Editing a helical minibinder against serine/arginine repetitive matrix protein 1

The starting design is a 63-residue minibinder with two helices joined by a loop. It lies across the C-terminal stretch and a nearby loop of its target, serine/arginine repetitive matrix protein 1 from Mycobacteroides, possibly represented here by a single domain.

Target: MTTLDLFRAAVEARDVSALEPLFIEDARFYSPMKFSAFVGRPVVLKVFGVLLTQVFEDFRYVGELAGTAETAGGNSVESHLMVFRATVGDKQVHGIDLVQLDEAGLIQEFTVMLRPRSALDAAAQKVAAGLVAEGLLPASALAF

Starting design: GLSLRELKELQKEIHPEDREFVKNLDISDENKKYLLEFIDDFKEPKMAELDIAIAEEERRRGQ

Structure prediction before any mutation:
């Protein structure tokens, strides 16, 4: 089983604990909402928990492209584009996860891109609620 | 609609307390940066609406 096979299996099972050994300790997660990353396996796993249980419905991967691409830091590494479909509320999502591996085959960077803008906006609302539930934002952040 | 005073009170509540919460978290400065950017962009359209509403109300009262 490859890292990507194990990752797909964990996501389809919504099993966040199965994701933990697949990431390096200082892994970076780049959301489609902000340029800055979440950094570190513990916070990255919290974010996956929010995404898998509170944001995306009917989530499935529908294709994979493999090759070589630069990380945010400019290093050329083994890279996988995993094409996904999902819904967020009543909005359909087309998305791509860029999964980039280190020399040991573990995930060092994970970048999510999705369309259209209305689905991204809906996802941002649900992410905000999830971050509040995880103690990363105050409840007043949801006011308005 | 809300009064000018009520609009200005809403504006105050949106910014300082939420940012201070994040600044006091026991997490890395890099993760705080993400959350602060999230707060700013998540609330920015609402702040623009409040700025417009406040300006409209100030114009009415100043005329």
């Amino acid at each position: 089983m490859t890292t990507l096979d194990l990752f797909r299996a964990a996501v389809e099972a919504r099993d966040v604990s199965a994701l933990e050994p697949l990431f390096i300790e200082d892994a970076r997660f780049y959301s489609p909402m902000k340029f800055s990353a979440f950094v570190g396996r513990p916070v990255v796993l919290k974010v996956f928990g929010v995404l898998l249980t509170q944001v995306f419905e009917d989530f499935r991967y529908v294709g994979e492209l493999a090759g070589t691409a630069e990380t945010a830091g400019g290093n050329s590494v083994e890279s996988h584009l995993m094409v996904f479909r999902a819904t967020v509320g009543d909005k359909q999502v087309h998305g791509i996860d860029l999964v980039q591996l280190d020399e040991a085959g573990l995930i060092q960077e994970f970048t999510v891109m999705l369309r259209p803008r209305s689905a991204l906006d809906a996802a941002a609302q649900k992410v905000a609620a999830g971050l509040v539930a995880e103690g990363l934002l105050p409840a007043s952040a949801l006011a308005f | 609609g809300l009064s000018l005073r009520e609009l200005k009170e809403l504006q105050k509540e949106i910014h300082p307390e939420d940012r201070e919460f994040v600044k006091n978290l026991d997490i890395s400065d890099e993760n705080k940066k993400y959350l602060l950017e999230f707060i700013d962009d998540f609330k920015e359209p609402k702040m623009a609406e409040l700025d417009i509403a406040i300006a409209e109300e100030e114009r009415r009262r100043g005329q």

Binder helix 1 runs along the target's tail, from G135 to F144. Helix 2 makes polar contacts with target R28, K34 and S36, and lays nonpolar side chains against target F38, V127, A128 and L137. All structures and outcomes here come from comparing computed models, and none is measured. Each mutant is judged against the parent sequence, meaning the best design so far.

1. L7K+Q11L changes two helix 1 residues that have no steady hold on the target. The mutant comes out ahead in the prediction and becomes the parent sequence. Both new side chains pack on target F144, while binder I14 shifts to target S140 and binder L50 loses F144. Leucine and the aliphatic stem of lysine both suit an aromatic ring, so either could be responsible.

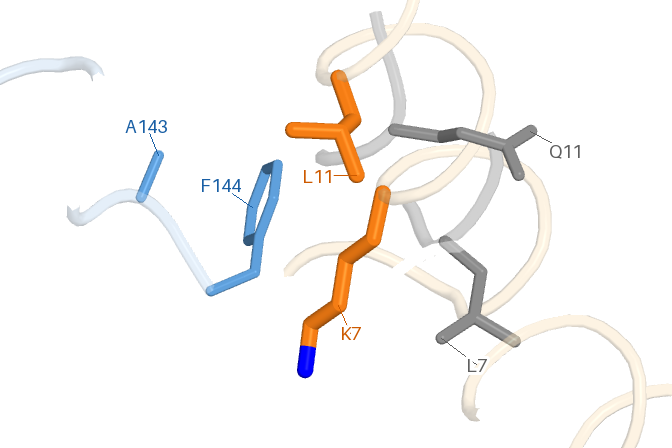
L7K+Q11L beside target A143 and F144, with old side chains in gray, new ones in orange and target residues in blue. In every panel, a dashed line is a polar contact in that particular model; the text follows the consensus of the predictions, so the two can differ.

2. K7A+F38Y alters the lysine on target F144 and the helix 2 phenylalanine that touches target K34, A124, V127, A128 and L137. Predicted binding is greatly reduced, and the model cannot place the binder reliably. Alanine may be too short to reach F144, or the tyrosine hydroxyl may sit badly in a largely nonpolar patch.

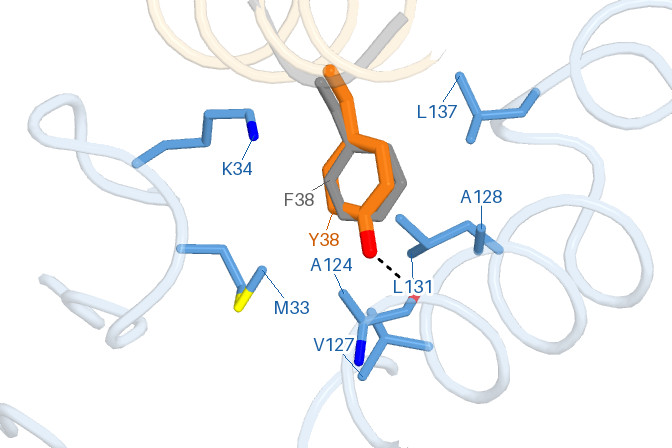
F38Y among target K34, V127, A128 and L137.

3. Y34V+K46R acts on helix 2, where Y34 hydrogen-bonds to target S31 and packs on K34, S36 and F38, and K46 holds the target's A143 backbone and F144 ring. The modelled interaction gets weaker. Valine packs on target S36, A37 and F38 and arginine stays on F144, but both hydrogen bonds go, and binder F38 loses target A128. Any of these losses might contribute.

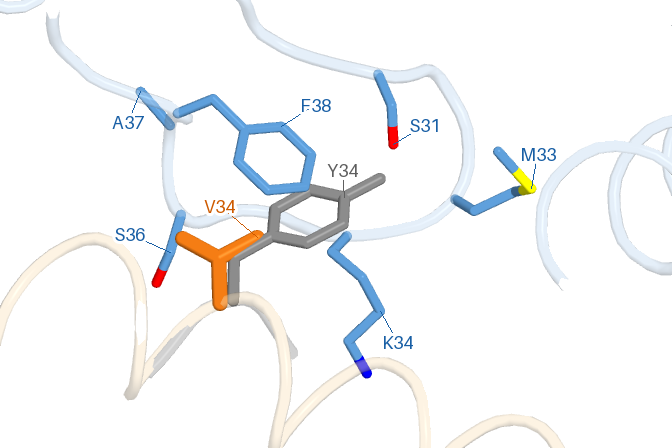
Y34V against target S31, K34, S36, A37 and F38.

4. K7I+L25V+L35I puts β-branched residues at the helix 1 contact with target F144, the loop contact with L136, and the helix 2 contact with target F38, L136 and L137. This mutant falls far behind in the prediction, with no dependable binding arrangement. Branching close to the backbone changes reach and is less favorable in helices, but the cost cannot be pinned on one edit.

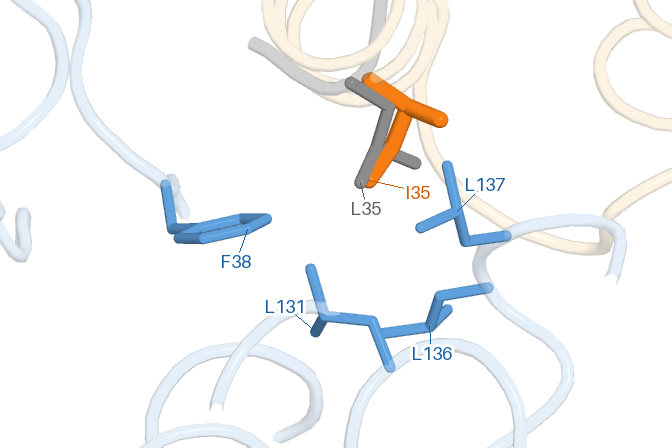
L35I facing target F38, L136 and L137.

5. L35W alone enlarges the leucine lying against target F38, L136 and L137. The edit is predicted to be very harmful, leaving the binder's position uncertain. The indole is probably too bulky for a space that leucine fits.

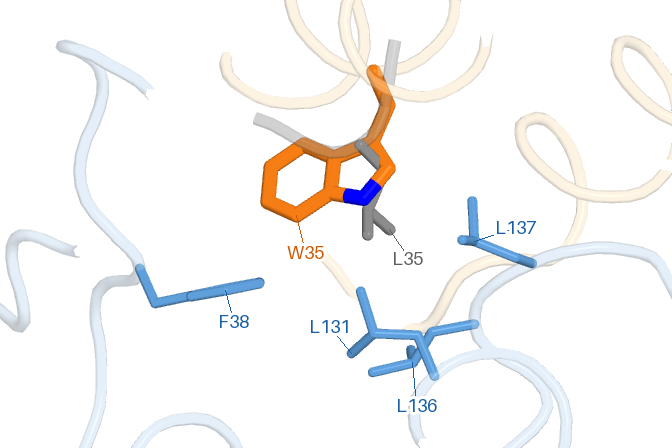
L35W laid onto the earlier pose, near target F38, L131, L136 and L137.

6. Y34E+F38M+M47I replaces the tyrosine on the target's S31–F38 loop, the phenylalanine on target V127, A128 and L137, and a methionine with no steady contact. Predicted binding is essentially unchanged, so the parent sequence stays. Binder E34 hydrogen-bonds to target S36, M38 packs on target K34, F38 and L131, and I47 stays clear. Binder E37 gains a salt bridge to target K34 while K7 and L10 lose F144, so gains and losses may cancel.

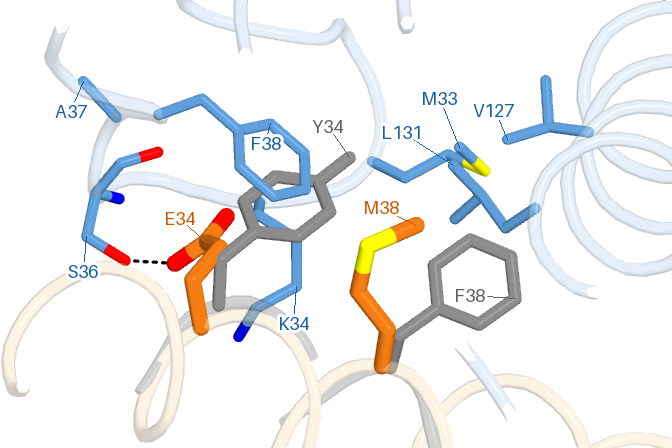
Y34E+F38M near target K34, S36, F38 and L131.

7. D18T+F21Y+E37L changes the hydrogen-bond partners of target S140 (D18) and S36 (E37), along with the helix 1 ring on target L137 and P138. Together the edits are predicted to be harmless, without an advantage worth keeping. Threonine touches only target P138 and leucine only K34. Tyrosine keeps the ring packing and hydrogen-bonds to the target's G135 backbone, perhaps offsetting the lost bonds.

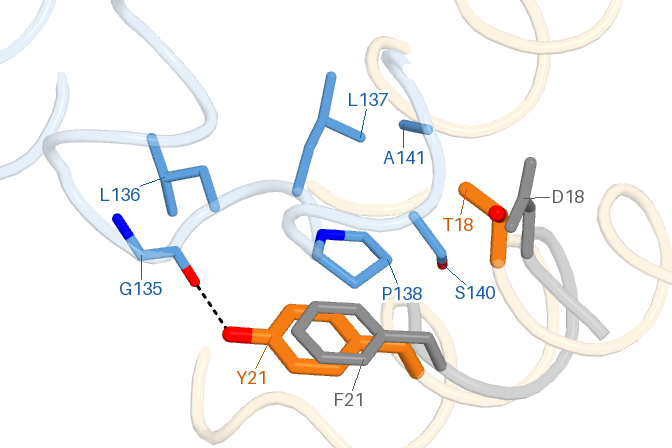
D18T+F21Y along target G135, L137, P138 and S140.

8. F21H+E30Q edits that same ring and the helix 2 glutamate that pairs with target R28 and packs on V39. The mutant comes out behind in the prediction. Histidine keeps target P138 but loses L137, and glutamine trades the salt bridge for a hydrogen bond to the target's A37 backbone. The more polar ring, the missing charge or both could explain the decline.

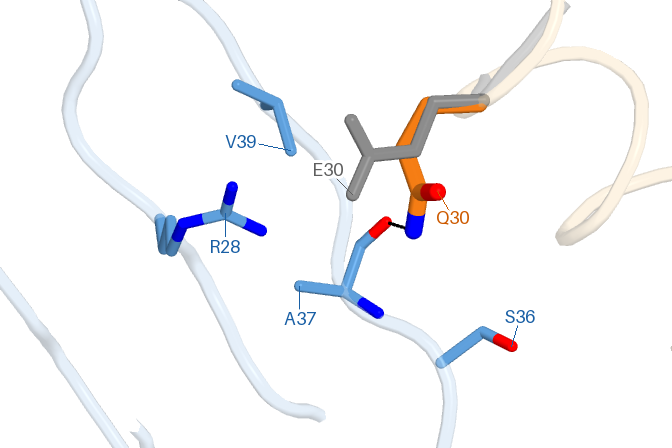
E30Q near target R28, A37 and V39.

9. K46R by itself lengthens the residue that binds the target's A143 backbone and packs on F144. The modelled interaction holds about level, and the edit is not kept. Arginine preserves the hydrogen bond but leaves the ring. This suggests that the decline in mutant 3 involved Y34V, alone or in combination.

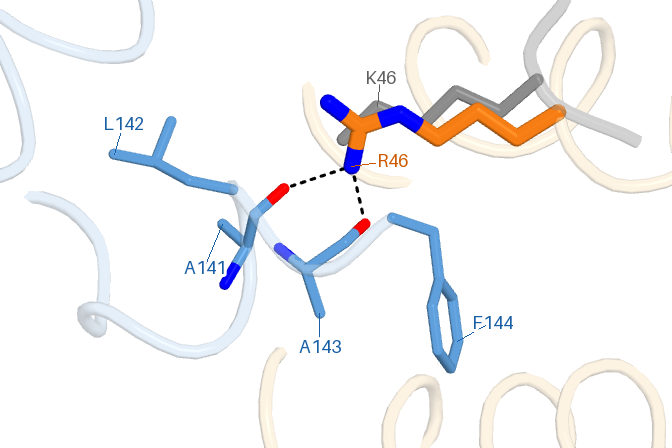
K46R beside target A141, A143 and F144.

10. F38I removes the binder ring that lies on target K34, A124, V127, A128 and L137. Predicted binding stays much the same, as does the parent sequence. Isoleucine only grazes target K34, A128, L131 and L137, and binder K46 picks up target L142. The position apparently does not require an aromatic side chain.

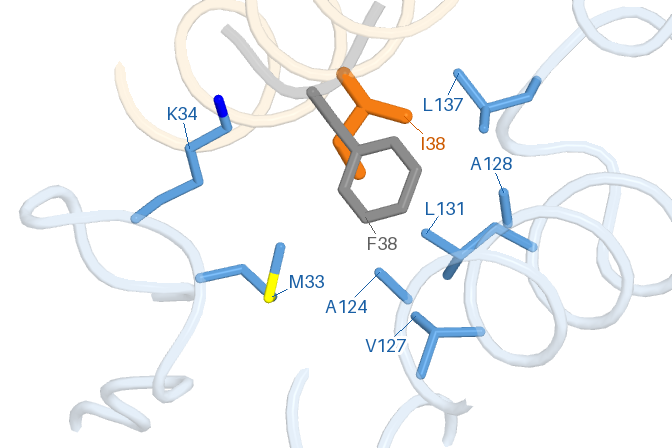
F38I near target K34, A128, L131 and L137.

11. F21I+F38A replaces both the ring on target L137 and P138 and the ring on target V127 and A128. The modelled interaction gets much weaker, and no credible pose emerges. Alanine may leave a gap that isoleucine could partly fill, or position 21 may need a flat ring. Both residues also cover target L137, so their effects could compound.

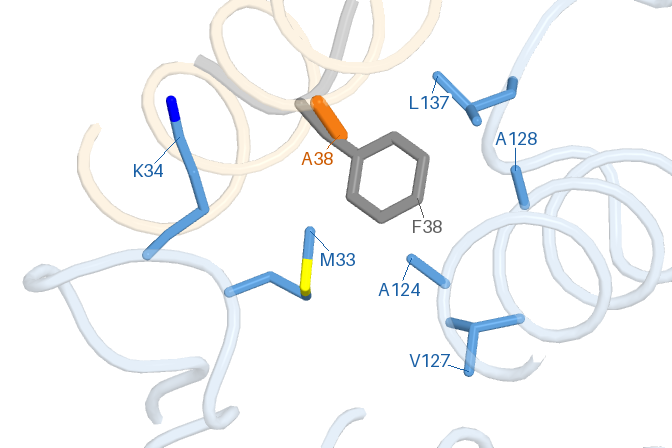
F38A facing target K34, V127, A128 and L137.

12. F42M edits a helix 2 ring resting on target Q125 and A128. It is predicted to be helpful and joins the parent sequence. Methionine keeps only A128, so added contacts do not explain the gain. A slimmer, flexible side chain may simply sit more easily against the target helix.

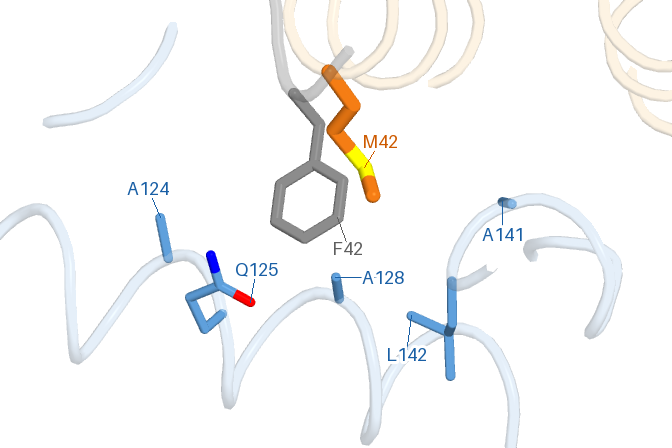
F42M beside target A124, Q125 and A128.

13. L10Q+I14D makes polar substitutions at the helix 1 residues that pack on target F144 and S140, respectively. Predicted binding is sharply reduced. Neither new residue holds the target, and binder K7 loses F144 too. The likely cause is the loss of a nonpolar face for the target's tail, and aspartate may also unsettle the helix.

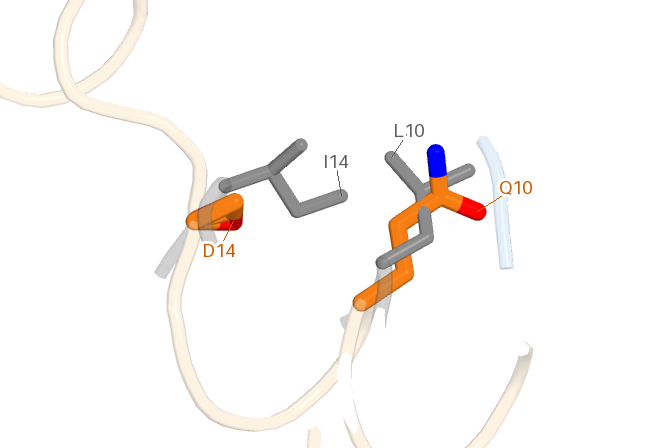
L10Q+I14D, with the old binder laid onto the new pose and no target residue near enough to draw.

14. D18N neutralizes the aspartate that hydrogen-bonds to target S140 and packs on P138, S140 and A141. The mutant comes out ahead in the prediction and is carried forward. Asparagine keeps the hydrogen bond and the packing on P138 and A141, while binder I14 regains target F144. An amide plausibly offers the same bond without the cost of partly burying a charge.

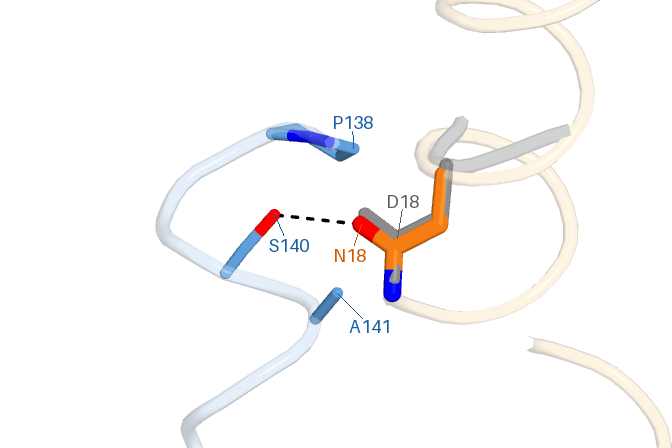
D18N against target P138, S140 and A141.

15. Y34V+F38M combines two edits seen separately, replacing the tyrosine bonded to target S31 and the phenylalanine on target K34, V127, A128 and L137. Predicted binding is improved, and both enter the parent sequence. Valine packs on target K34, S36, A37 and F38, and methionine on K34, A128 and L131. Valine fared differently in mutant 3, so context seems to matter. These residues, a helical turn apart, may fit best when slimmed together, though the parent has also acquired M42 and N18.

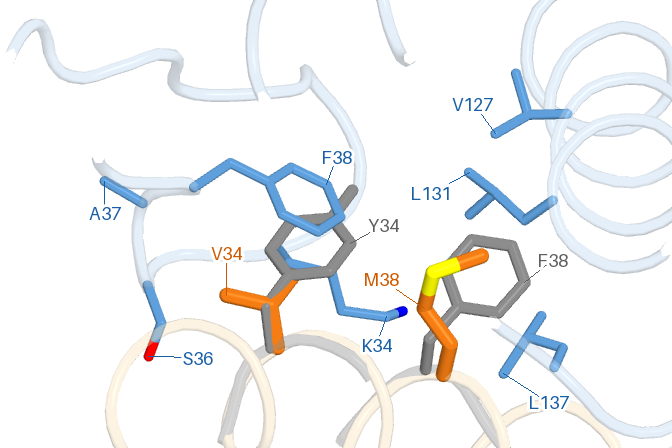
Y34V+F38M near target K34, S36, A37, F38 and L131.

16. L10I+D26N+R61G changes a leucine on target F144, plus a loop residue and a late helix 2 residue that lack steady contacts. The modelled interaction gets stronger, and all three edits are kept. Isoleucine stays on F144, binder L2 joins it, and binder M42 recovers the contact with target A128 that it lost in mutant 15. N26 and G61 remain off the interface. Better enclosure of F144 is a possible reason, but no edit is tested alone.

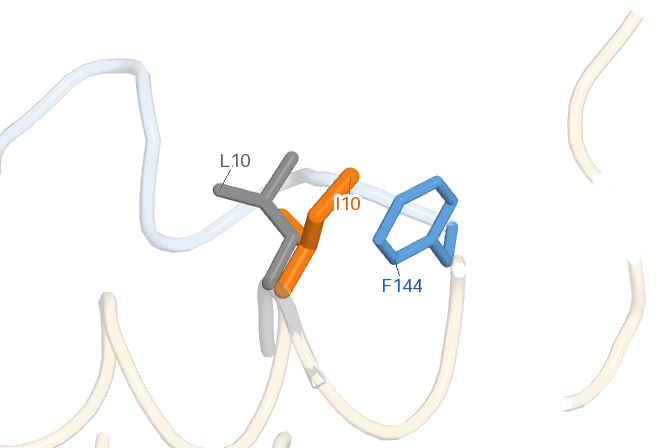
L10I beside target F144.

17. K43F replaces a helix 2 lysine that touched target S140 and A141 at the start but has no steady contact in the parent sequence. The prediction shows no real change, and the edit is dropped. Phenylalanine finds no partner either, which probably explains the lack of effect.

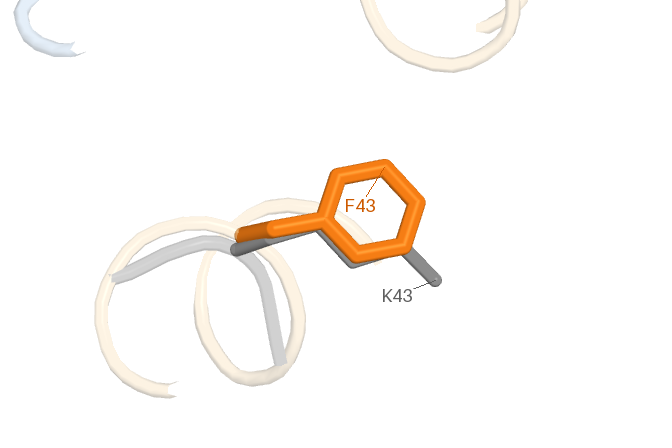
K43F, with no target residue near enough to draw.

The best design is mutant 16, which comes out far ahead of the start in the prediction and has a confidently modelled interface. It carries L7K+L10I+Q11L+D18N+D26N+Y34V+F38M+F42M+R61G.

Final design: GLSLREKKEILKEIHPENREFVKNLNISDENKKVLLEMIDDMKEPKMAELDIAIAEEERRGGQ

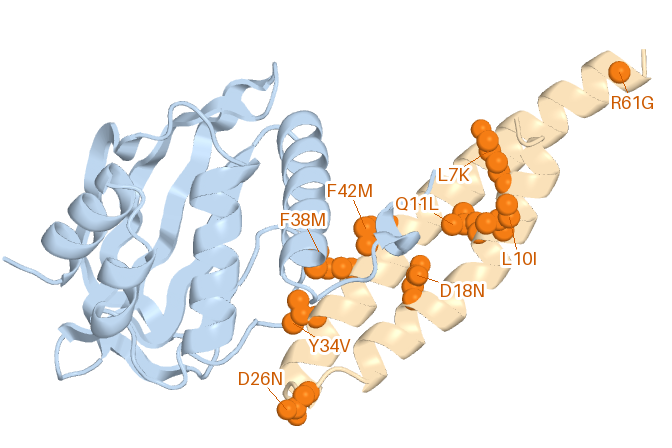
The final complex, with the target in pale blue, the binder in pale orange and side chains that differ from the start as orange spheres.

For this target, the predictions favor a nonpolar cradle around its F144, built from binder L2, I10, L11 and the stems of K7 and K46, with I14 alongside. They favor a neutral hydrogen-bonding residue at binder 18 for target S140. Over the target's L136–P138 stretch, the best model keeps a ring at binder 21, leucines at 25 and 35, and isoleucine at 39. Methionines at binder 38 and 42 suit the surface around target A128, and valine at 34 is favored only in the company of M38. The polar contacts retained are binder E30 with target R28, N31 with the V39 backbone, E37 with S36, D41 with K34, and K46 with the tail's backbone.

The clearest predicted liability is tryptophan at binder 35. On the less direct evidence of combined edits, the models also argue against polar residues at binder 10 and 14, alanine or tyrosine at 38, β-branching at 7, 25 and 35 together, and giving up both the nonpolar ring at 21 and the charge at 30.